# Minibinder substitutions against a Sulfurimonas DUF86 domain-containing protein

Target, the DUF86 domain-containing protein from Sulfurimonas: MSTKRDLELFIVDIFICIQKIKTYTENFTCGDDLLHSEINWDATLRNLEIIGEALNNLLQDEKFVSLSPMYFRKVVNFRNLVSHGYFGISQEEVWNVVTEKLNLLEEDMKQIIDKNFDLSTAIEQELPKQANSEIVQYLKNLKKENSAR

Starting binder: LNLEGLSPKERADKIYDHAFIETLMAFRKLKKKERKANGEEVEDDEYVSYFDMTEEEEAEFDRMFDEMLAEAKQ

Predicted starting complex, target first:
Amino acid sequence: MSTKRDLELFIVDIFICIQKIKTYTENFTCGDDLLHSEINWDATLRNLEIIGEALNNLLQDEKFVSLSPMYFRKVVNFRNLVSHGYFGISQEEVWNVVTEKLNLLEEDMKQIIDKNFDLSTAIEQELPKQANSEIVQYLKNLKKENSAR
Amino acid sequence: LNLEGLSPKERADKIYDHAFIETLMAFRKLKKKERKANGEEVEDDEYVSYFDMTEEEEAEFDRMFDEMLAEAKQ
């Protein structure tokens, strides 16, 4: 079931989840404070899990794999840590991922889609589903950047 | 590890997930044991990072994971 349309939707989902996590975590300064916030902690972990799930599907595609950095597999495996109910993960490592790794993933994803994937249809499909105006604006800008070359 | 009723893809995913978690737990235990043997003071509950492994640690982890995955497939 790995159509080209499905791949672009997985890519857009990753971008959406990155922005959601940034929103959920922007008012904290450490992993302990994020953990204590419970709602933001659970939302952050859910979106990290979605990112890993989407990336796992993308790494099934030969074109995407050929363009991807090796650490993407670690992101997929991190999903397994999250899904095991914090059994294998600490608030310190989640915080490090959010503050140190998420922007790297975003930049690498943007480089991959440049001249290789057209996200316009997938973004148009997702825009009506989004209630958050910051995410809507992000997706509109992403669509413009992806089209501008 | 319950594989009953799973599609081929679901089975493969569950085997992979199982092997990964078992490998990470074994790896963390091994690293804590090595640090204690080297004279380091390491608490039993001390967290060993997954993302911030050295290249040597990653190679060791990958070797252990390959073995664990092969065992999980039976």
């Amino acid at each position: 079931m790995s159509t080209k349309r499905d791949l672009e939707l997985f890519i857009v989902d990753i971008f959406i989840c990155i922005q959601k996590i940034k929103t959920y975590t922007e008012n904290f300064t450490c992993g302990d404070d994020l953990l204590h916030s419970e709602i933001n902690w659970d939302a952050t972990l859910r979106n990290l899990e979605i990112i890993g799930e989407a990336l796992n599907n993308l790494l099934q595609d030969e074109k995407f794999v050929s363009l991807s950095p090796m650490y993407f597999r670690k992101v997929v495996n991190f999903r397994n840590l999250v899904s095991h109910g914090y059994f294998g993960i600490s608030q310190e490592e989640v915080w490090n991922v959010v503050t140190e790794k998420l922007n790297l993933l975003e930049e690498d994803m943007k480089q991959i889609i440049d001249k290789n994937f057209d996200l316009s249809t997938a973004i148009e499909q997702e825009l009506p589903k989004q209630a958050n105006s910051e995410i809507v604006q992000y997706l509109k800008n992403l669509k413009k950047e992806n089209s501008a070359r | 590890l319950n594989l009953e009723g799973l599609s081929p893809k679901e089975r493969a995913d569950k085997i992979y997930d199982h092997a990964f978690i078992e490998t990470l737990m074994a790896f963390r235990k091994l690293k804590k044991k090595e640090r204690k043997a080297n004279g380091e003071e390491v608490e039993d509950d001390e967290y060993v990072s997954y993302f911030d492994m050295t290249e040597e640690e990653e190679a060791e982890f990958d070797r252990m994971f390959d073995e664990m995955l092969a065992e999980a497939k039976q």

All structures and outcomes here were computed predictions, and no binding was measured.

## F20T and I21K

In the binder's first helix, F20 rested against target N77, N80 and L81, and I21 against target L81 and H84. The binder with F20T and I21K was predicted to bind less avidly than the starting design, which was kept. The candidate had no reliable pose. Two polar replacements probably left target L81 poorly covered, though neither could be blamed individually.

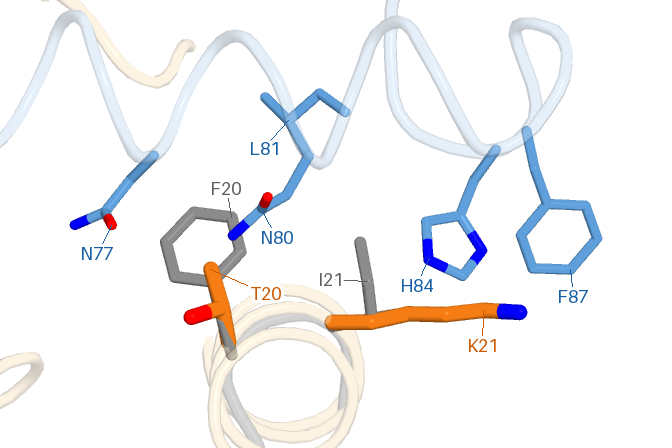
F20T and I21K overlaid on the earlier pose near target N77, N80, L81 and H84, with old side chains gray, new ones orange and target residues blue. These views use one predicted model apiece and draw its polar contacts as dashes; only those that persist from model to model count as bonds in the text.

## F20L

F20L alone replaced the ring lying against target N77, N80 and L81. This substitution strengthened the predicted interaction and was carried forward. Leucine reached the same residues, although some contacts from the binder's loop disappeared. A smaller side chain that was still hydrophobic may have fitted more comfortably against the target helix.

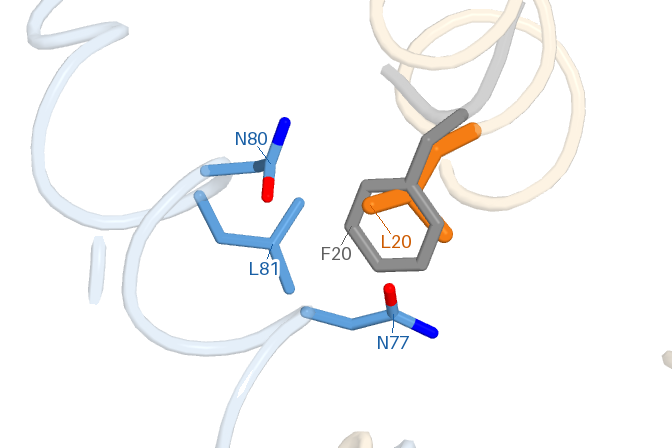
F20L beside target N77, N80 and L81.

## Y47F and Y50N

In the binder's loop, Y47 hydrogen-bonded to target S90 and E93. Y50 touched target K74 and L81, hydrogen-bonded to N77, and bonded through its backbone to K74 and E93. With Y47F and Y50N swapped in, the binder ended up much weaker in the prediction, and both were dropped. Its placement was uncertain. Losing the hydroxyl at 47, the ring at 50, or both may have loosened the loop.

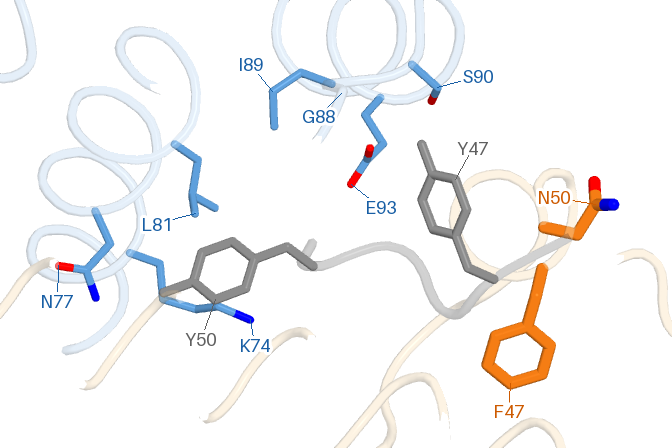
Y47F and Y50N overlaid on the earlier pose near target K74, N77, L81, S90 and E93.

## L20I

L20I changed the leucine touching target N77, N80 and L81 to its isomer. Following this substitution, the target was expected to be bound far worse than by the best design so far, so leucine stayed. No dependable pose emerged. Isoleucine branches next to the backbone, which may have suited this helical site poorly.

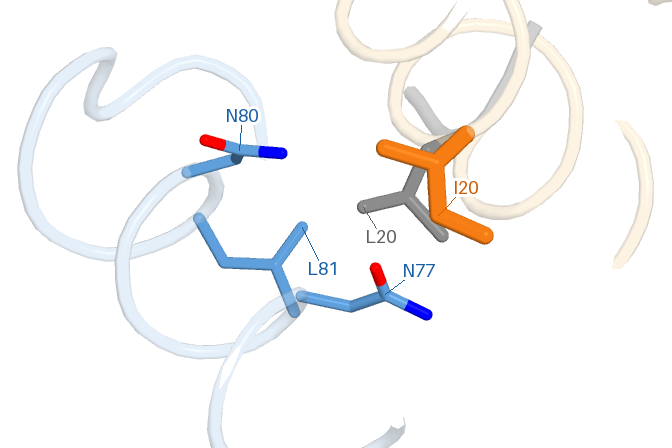
L20I beside target N77, N80 and L81.

## L24E

Binder L24, one helical turn further on, lay against target L81. The binder with L24E was predicted to bind less avidly than the best design so far and was set aside. It could not be placed with confidence. A carboxylate was probably a poor partner for the target's nonpolar leucine.

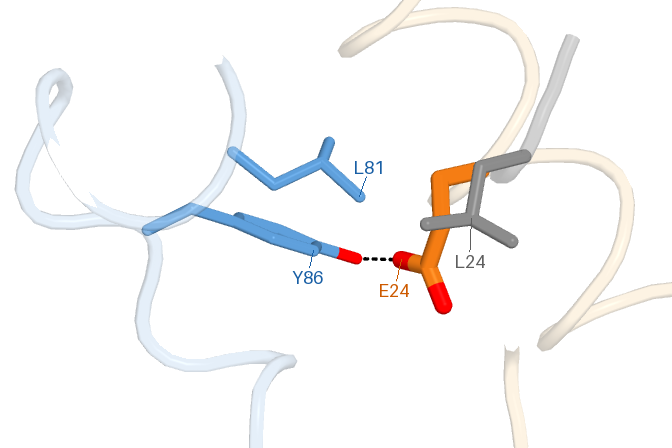
L24E beside target L81 and Y86.

## F51M

F51, in the binder's loop, touched target K74, F78 and V97. F51M strengthened the modelled interaction and was kept. Methionine retained the contacts with F78 and V97, and binder Y50 regained one with target F78, although binder Y47 lost its hydrogen bond to target E93. The flexible chain may have settled into this hydrophobic patch more easily than a rigid ring.

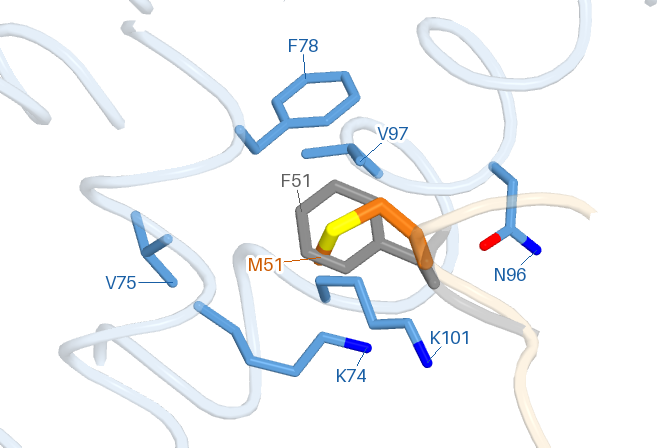
F51M beside target K74, F78 and V97.

## L20Y

Binder L20 now contacted target N77 and L81. Swapping in L20Y gave a much weaker predicted binder, which was discarded. The candidate's pose was unresolved. Phenylalanine had been accommodated here in the starting design, so the added length and polarity of the hydroxyl may have been the difficulty.

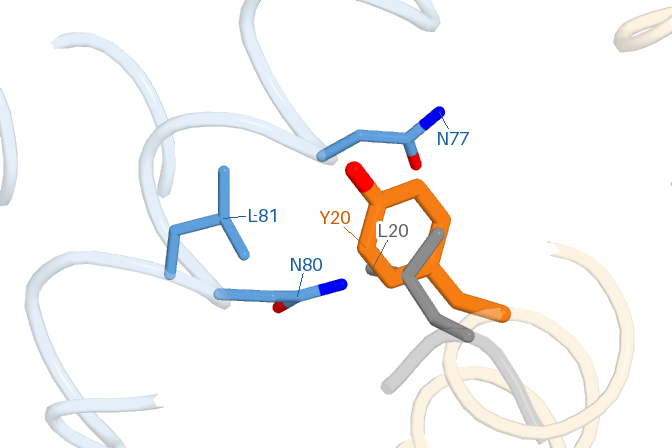
L20Y beside target N77, N80 and L81.

## M25E and Y50F

M25, in the binder's first helix, had no consistent target contact. Y50 lay against target K74, N77, F78 and L81 and hydrogen-bonded to N77. Following M25E and Y50F, the target was predicted to be bound better than by the best design so far, and both were adopted.

E25 touched target Y86. F50 kept the ring contacts and the backbone bonds to target K74 and E93, giving up only the hydrogen bond to N77. That bond thus appeared dispensable, but the gain could have come from either substitution.

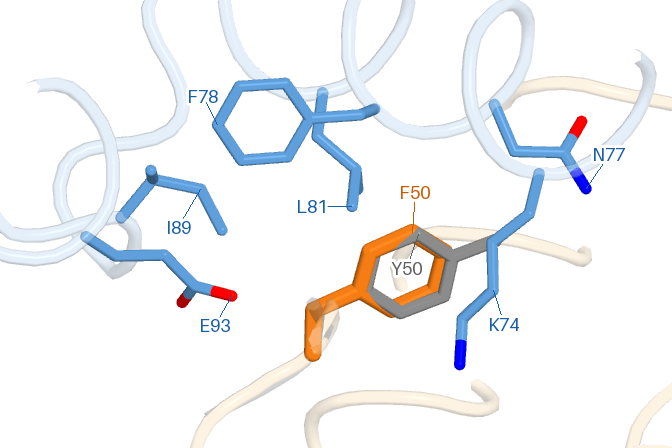
Y50F beside target K74, N77, F78, L81 and E93.

## Y16K

Y16, in the binder's first helix, both touched and hydrogen-bonded to target N77. The binder with Y16K was expected to bind far less avidly than the best design so far, and tyrosine was retained. Lysine lost those contacts and sat close to target R73. Repulsion between the positive charges probably compounded the loss.

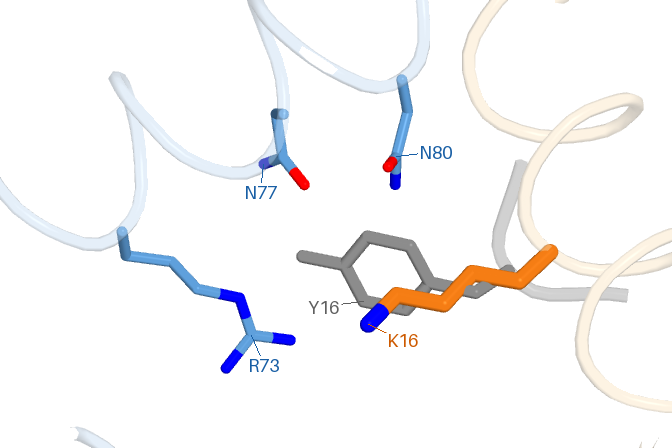
Y16K beside target R73, N77 and N80.

## L24P

By this point, binder L24 reached both L81 and Y86 of the target. L24P greatly weakened the predicted interaction and was rejected. No trustworthy binding arrangement was found. Proline lacks the backbone NH that a helix needs, so it likely distorted the first helix as well as removing leucine's contacts.

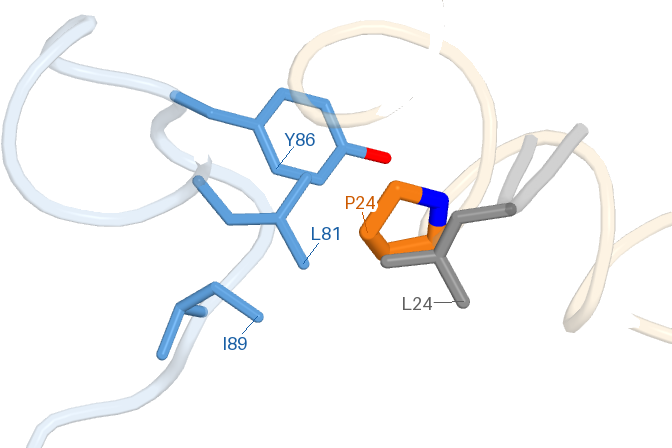
L24P overlaid on the earlier pose near target L81, Y86 and I89.

## D17Y and D52R

Binder D17, in the first helix, hydrogen-bonded to target N80 and H84, while D52 in the loop formed a salt bridge with target K101. With D17Y and D52R swapped in, the binder came out weaker in the model, and neither was kept.

Y17 touched target L81, H84 and Y86 and bonded to the H84 backbone, and R52 paired with target E100. However, D17's bond to N80 and the K101 bridge were gone, and binder Y16 no longer leaned on target N77. The new contacts apparently did not make up for the old ones.

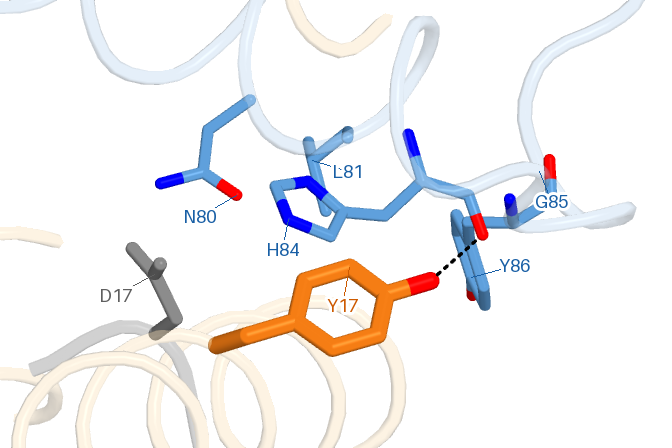
D17Y beside target N80, L81, H84 and Y86.

## L24M and Y47F

Binder L24 touched target L81 and Y86. Binder Y47 lay against target I89, S90 and E93, hydrogen-bonding to E93 and the S90 backbone. After L24M and Y47F, the target was predicted to be bound far worse than by the best design so far, which stood.

M24 kept Y86 but lost L81. F47 still touched S90 and E93, but lost I89 and had no hydroxyl for the hydrogen bonds. Either set of losses could have mattered.

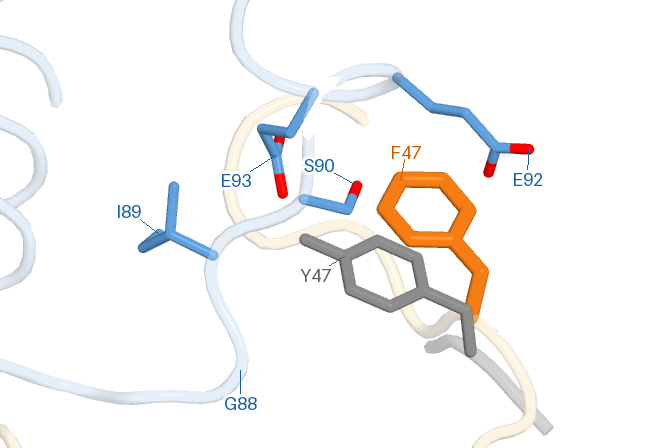
Y47F beside target I89, S90 and E93.

## F50Y and M51F

F50Y and M51F restored the starting residues at two loop positions. F50 had touched target K74, N77, F78 and L81, and M51 target K74, F78, E93 and V97. The binder with this pair was computed to bind far less avidly than the best design so far, so F50 and M51 remained.

Y50 recovered the hydrogen bond to N77 but lost L81, while F51 gained target V75 and stopped packing against E93. These modest shifts did not explain the size of the drop, though its direction agreed with the earlier preference for methionine at 51.

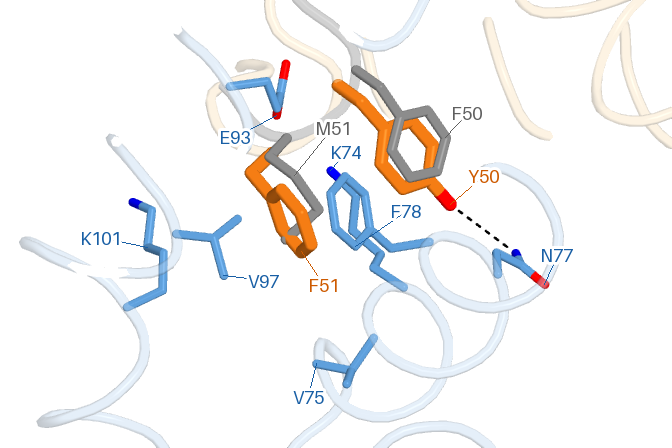
F50Y and M51F beside target K74, V75, N77, F78, E93 and V97.

## L24I

L24I altered the branching of the binder side chain resting on target L81 and Y86. It sharply weakened the predicted interaction and was not retained. Isoleucine touched the same residues, and binder E25 even gained a hydrogen bond to Y86, so the contacts did not account for the result. Isoleucine's different shape or lower helix propensity may have been responsible.

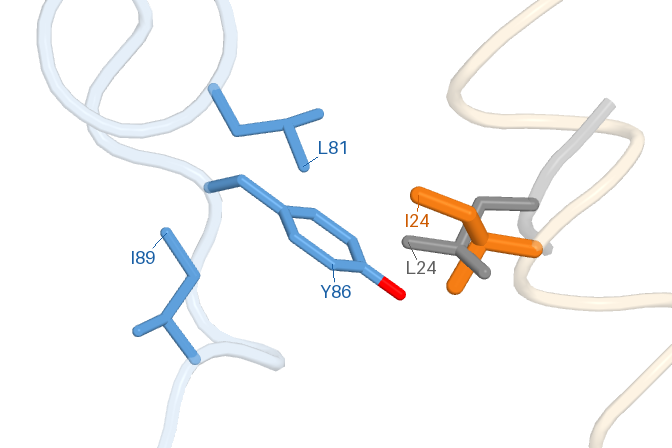
L24I beside target L81, Y86 and I89.

## I21L and Y47N

Binder I21 now touched target Y86, while Y47 contacted target I89 and hydrogen-bonded to S90 and E93. Swapping in I21L and Y47N left a weaker predicted binder, and both were dropped.

L21 still reached Y86, but N47 made no lasting contact, and binder M51 lost its backbone bond to target E93. Asparagine was probably too short to replace tyrosine, although the effects of the two substitutions were not separated.

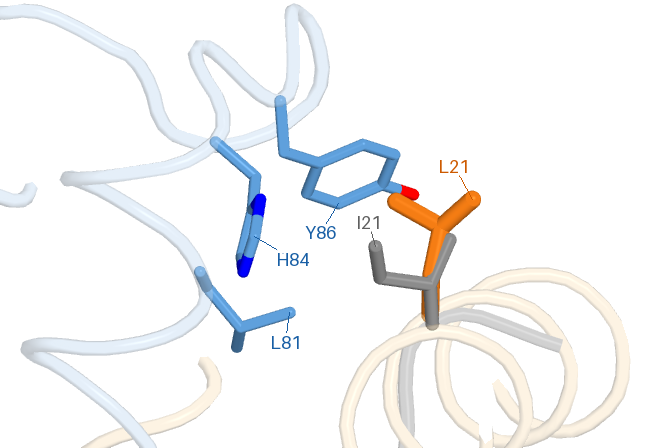
I21L beside target L81, H84 and Y86.

## S49M and E58D

S49, in the binder's loop, hydrogen-bonded to target E93, and E58 in the second helix formed a salt bridge with target K74. Following S49M and E58D, the target was expected to be bound better than by the best design so far, and both were carried forward.

M49 traded the hydrogen bond for packing against target E93 and N96. D58 preserved the salt bridge, and binder E25 gained a hydrogen bond to target Y86. Broader surface coverage may have helped, but neither substitution was tested alone.

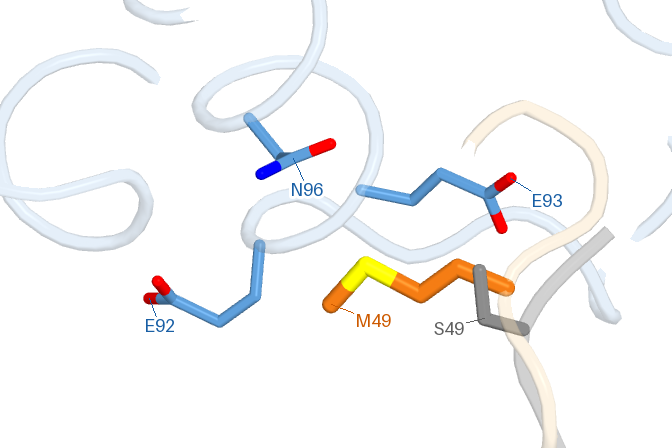
S49M beside target E92, E93 and N96.

## L20M and F50L

Binder L20 and F50 both touched target N77 and L81, with F50 also reaching K74 and F78. The binder with L20M and F50L was predicted to bind far less avidly than the best design so far and was discarded. Its position on the target was uncertain. Both replacements were hydrophobic, suggesting that this shared patch depended on shape as well.

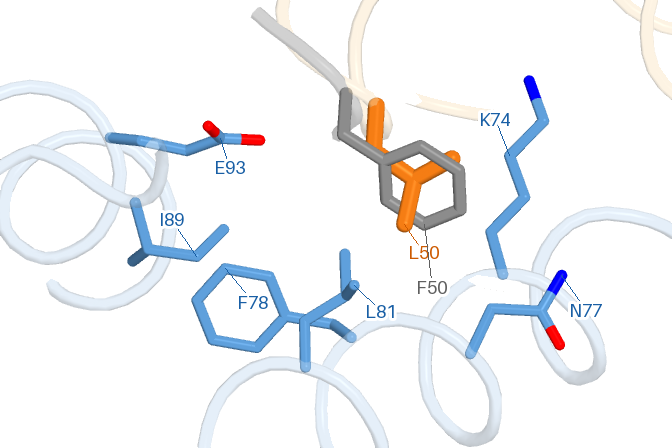
F50L beside target K74, N77, F78, L81 and E93.

## The resulting design

The best design overall carried F20L, M25E, S49M, Y50F, F51M and E58D. It had a confidently modelled interface and was predicted to bind far better than the starting design.

Final binder: LNLEGLSPKERADKIYDHALIETLEAFRKLKKKERKANGEEVEDDEYVMFMDMTEEEDAEFDRMFDEMLAEAKQ

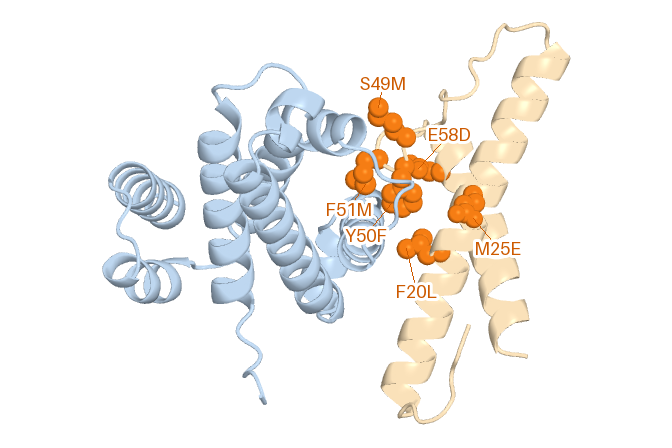
The final complex, with the target pale blue, the binder pale orange and side chains that differ from the start as orange spheres.

## What this target wants from a binder

The predictions favored closely fitted hydrophobic side chains over target F78, L81, Y86 and V97. Leucine did best at binder positions 20 and 24, where even isoleucine fared much worse. In the loop, methionine was preferred at 51, and the best designs had phenylalanine at 50, with backbone bonds from these positions to target K74 and E93. Binder I21 and E25 added contact with target Y86, and M49 covered target E93 and N96.

Around that core, the favored design kept tyrosines at 16 and 47 for hydrogen bonds to target N77 and S90, and aspartate at 17 for target N80 and H84. Acidic residues at 52 and 58 met target K101 and K74. Binder R28, never varied, bonded to the target's G88 backbone and paired with E93. Support for 17, 21, 25, 47, 49, 50, 52 and 58 came only from paired substitutions and was less certain.

The predictions argued against a positive charge at 16 near target R73, isoleucine or tyrosine at 20, and glutamate, proline or isoleucine at 24. Every candidate that replaced Y47 or removed the ring at 50 also had weaker predicted binding.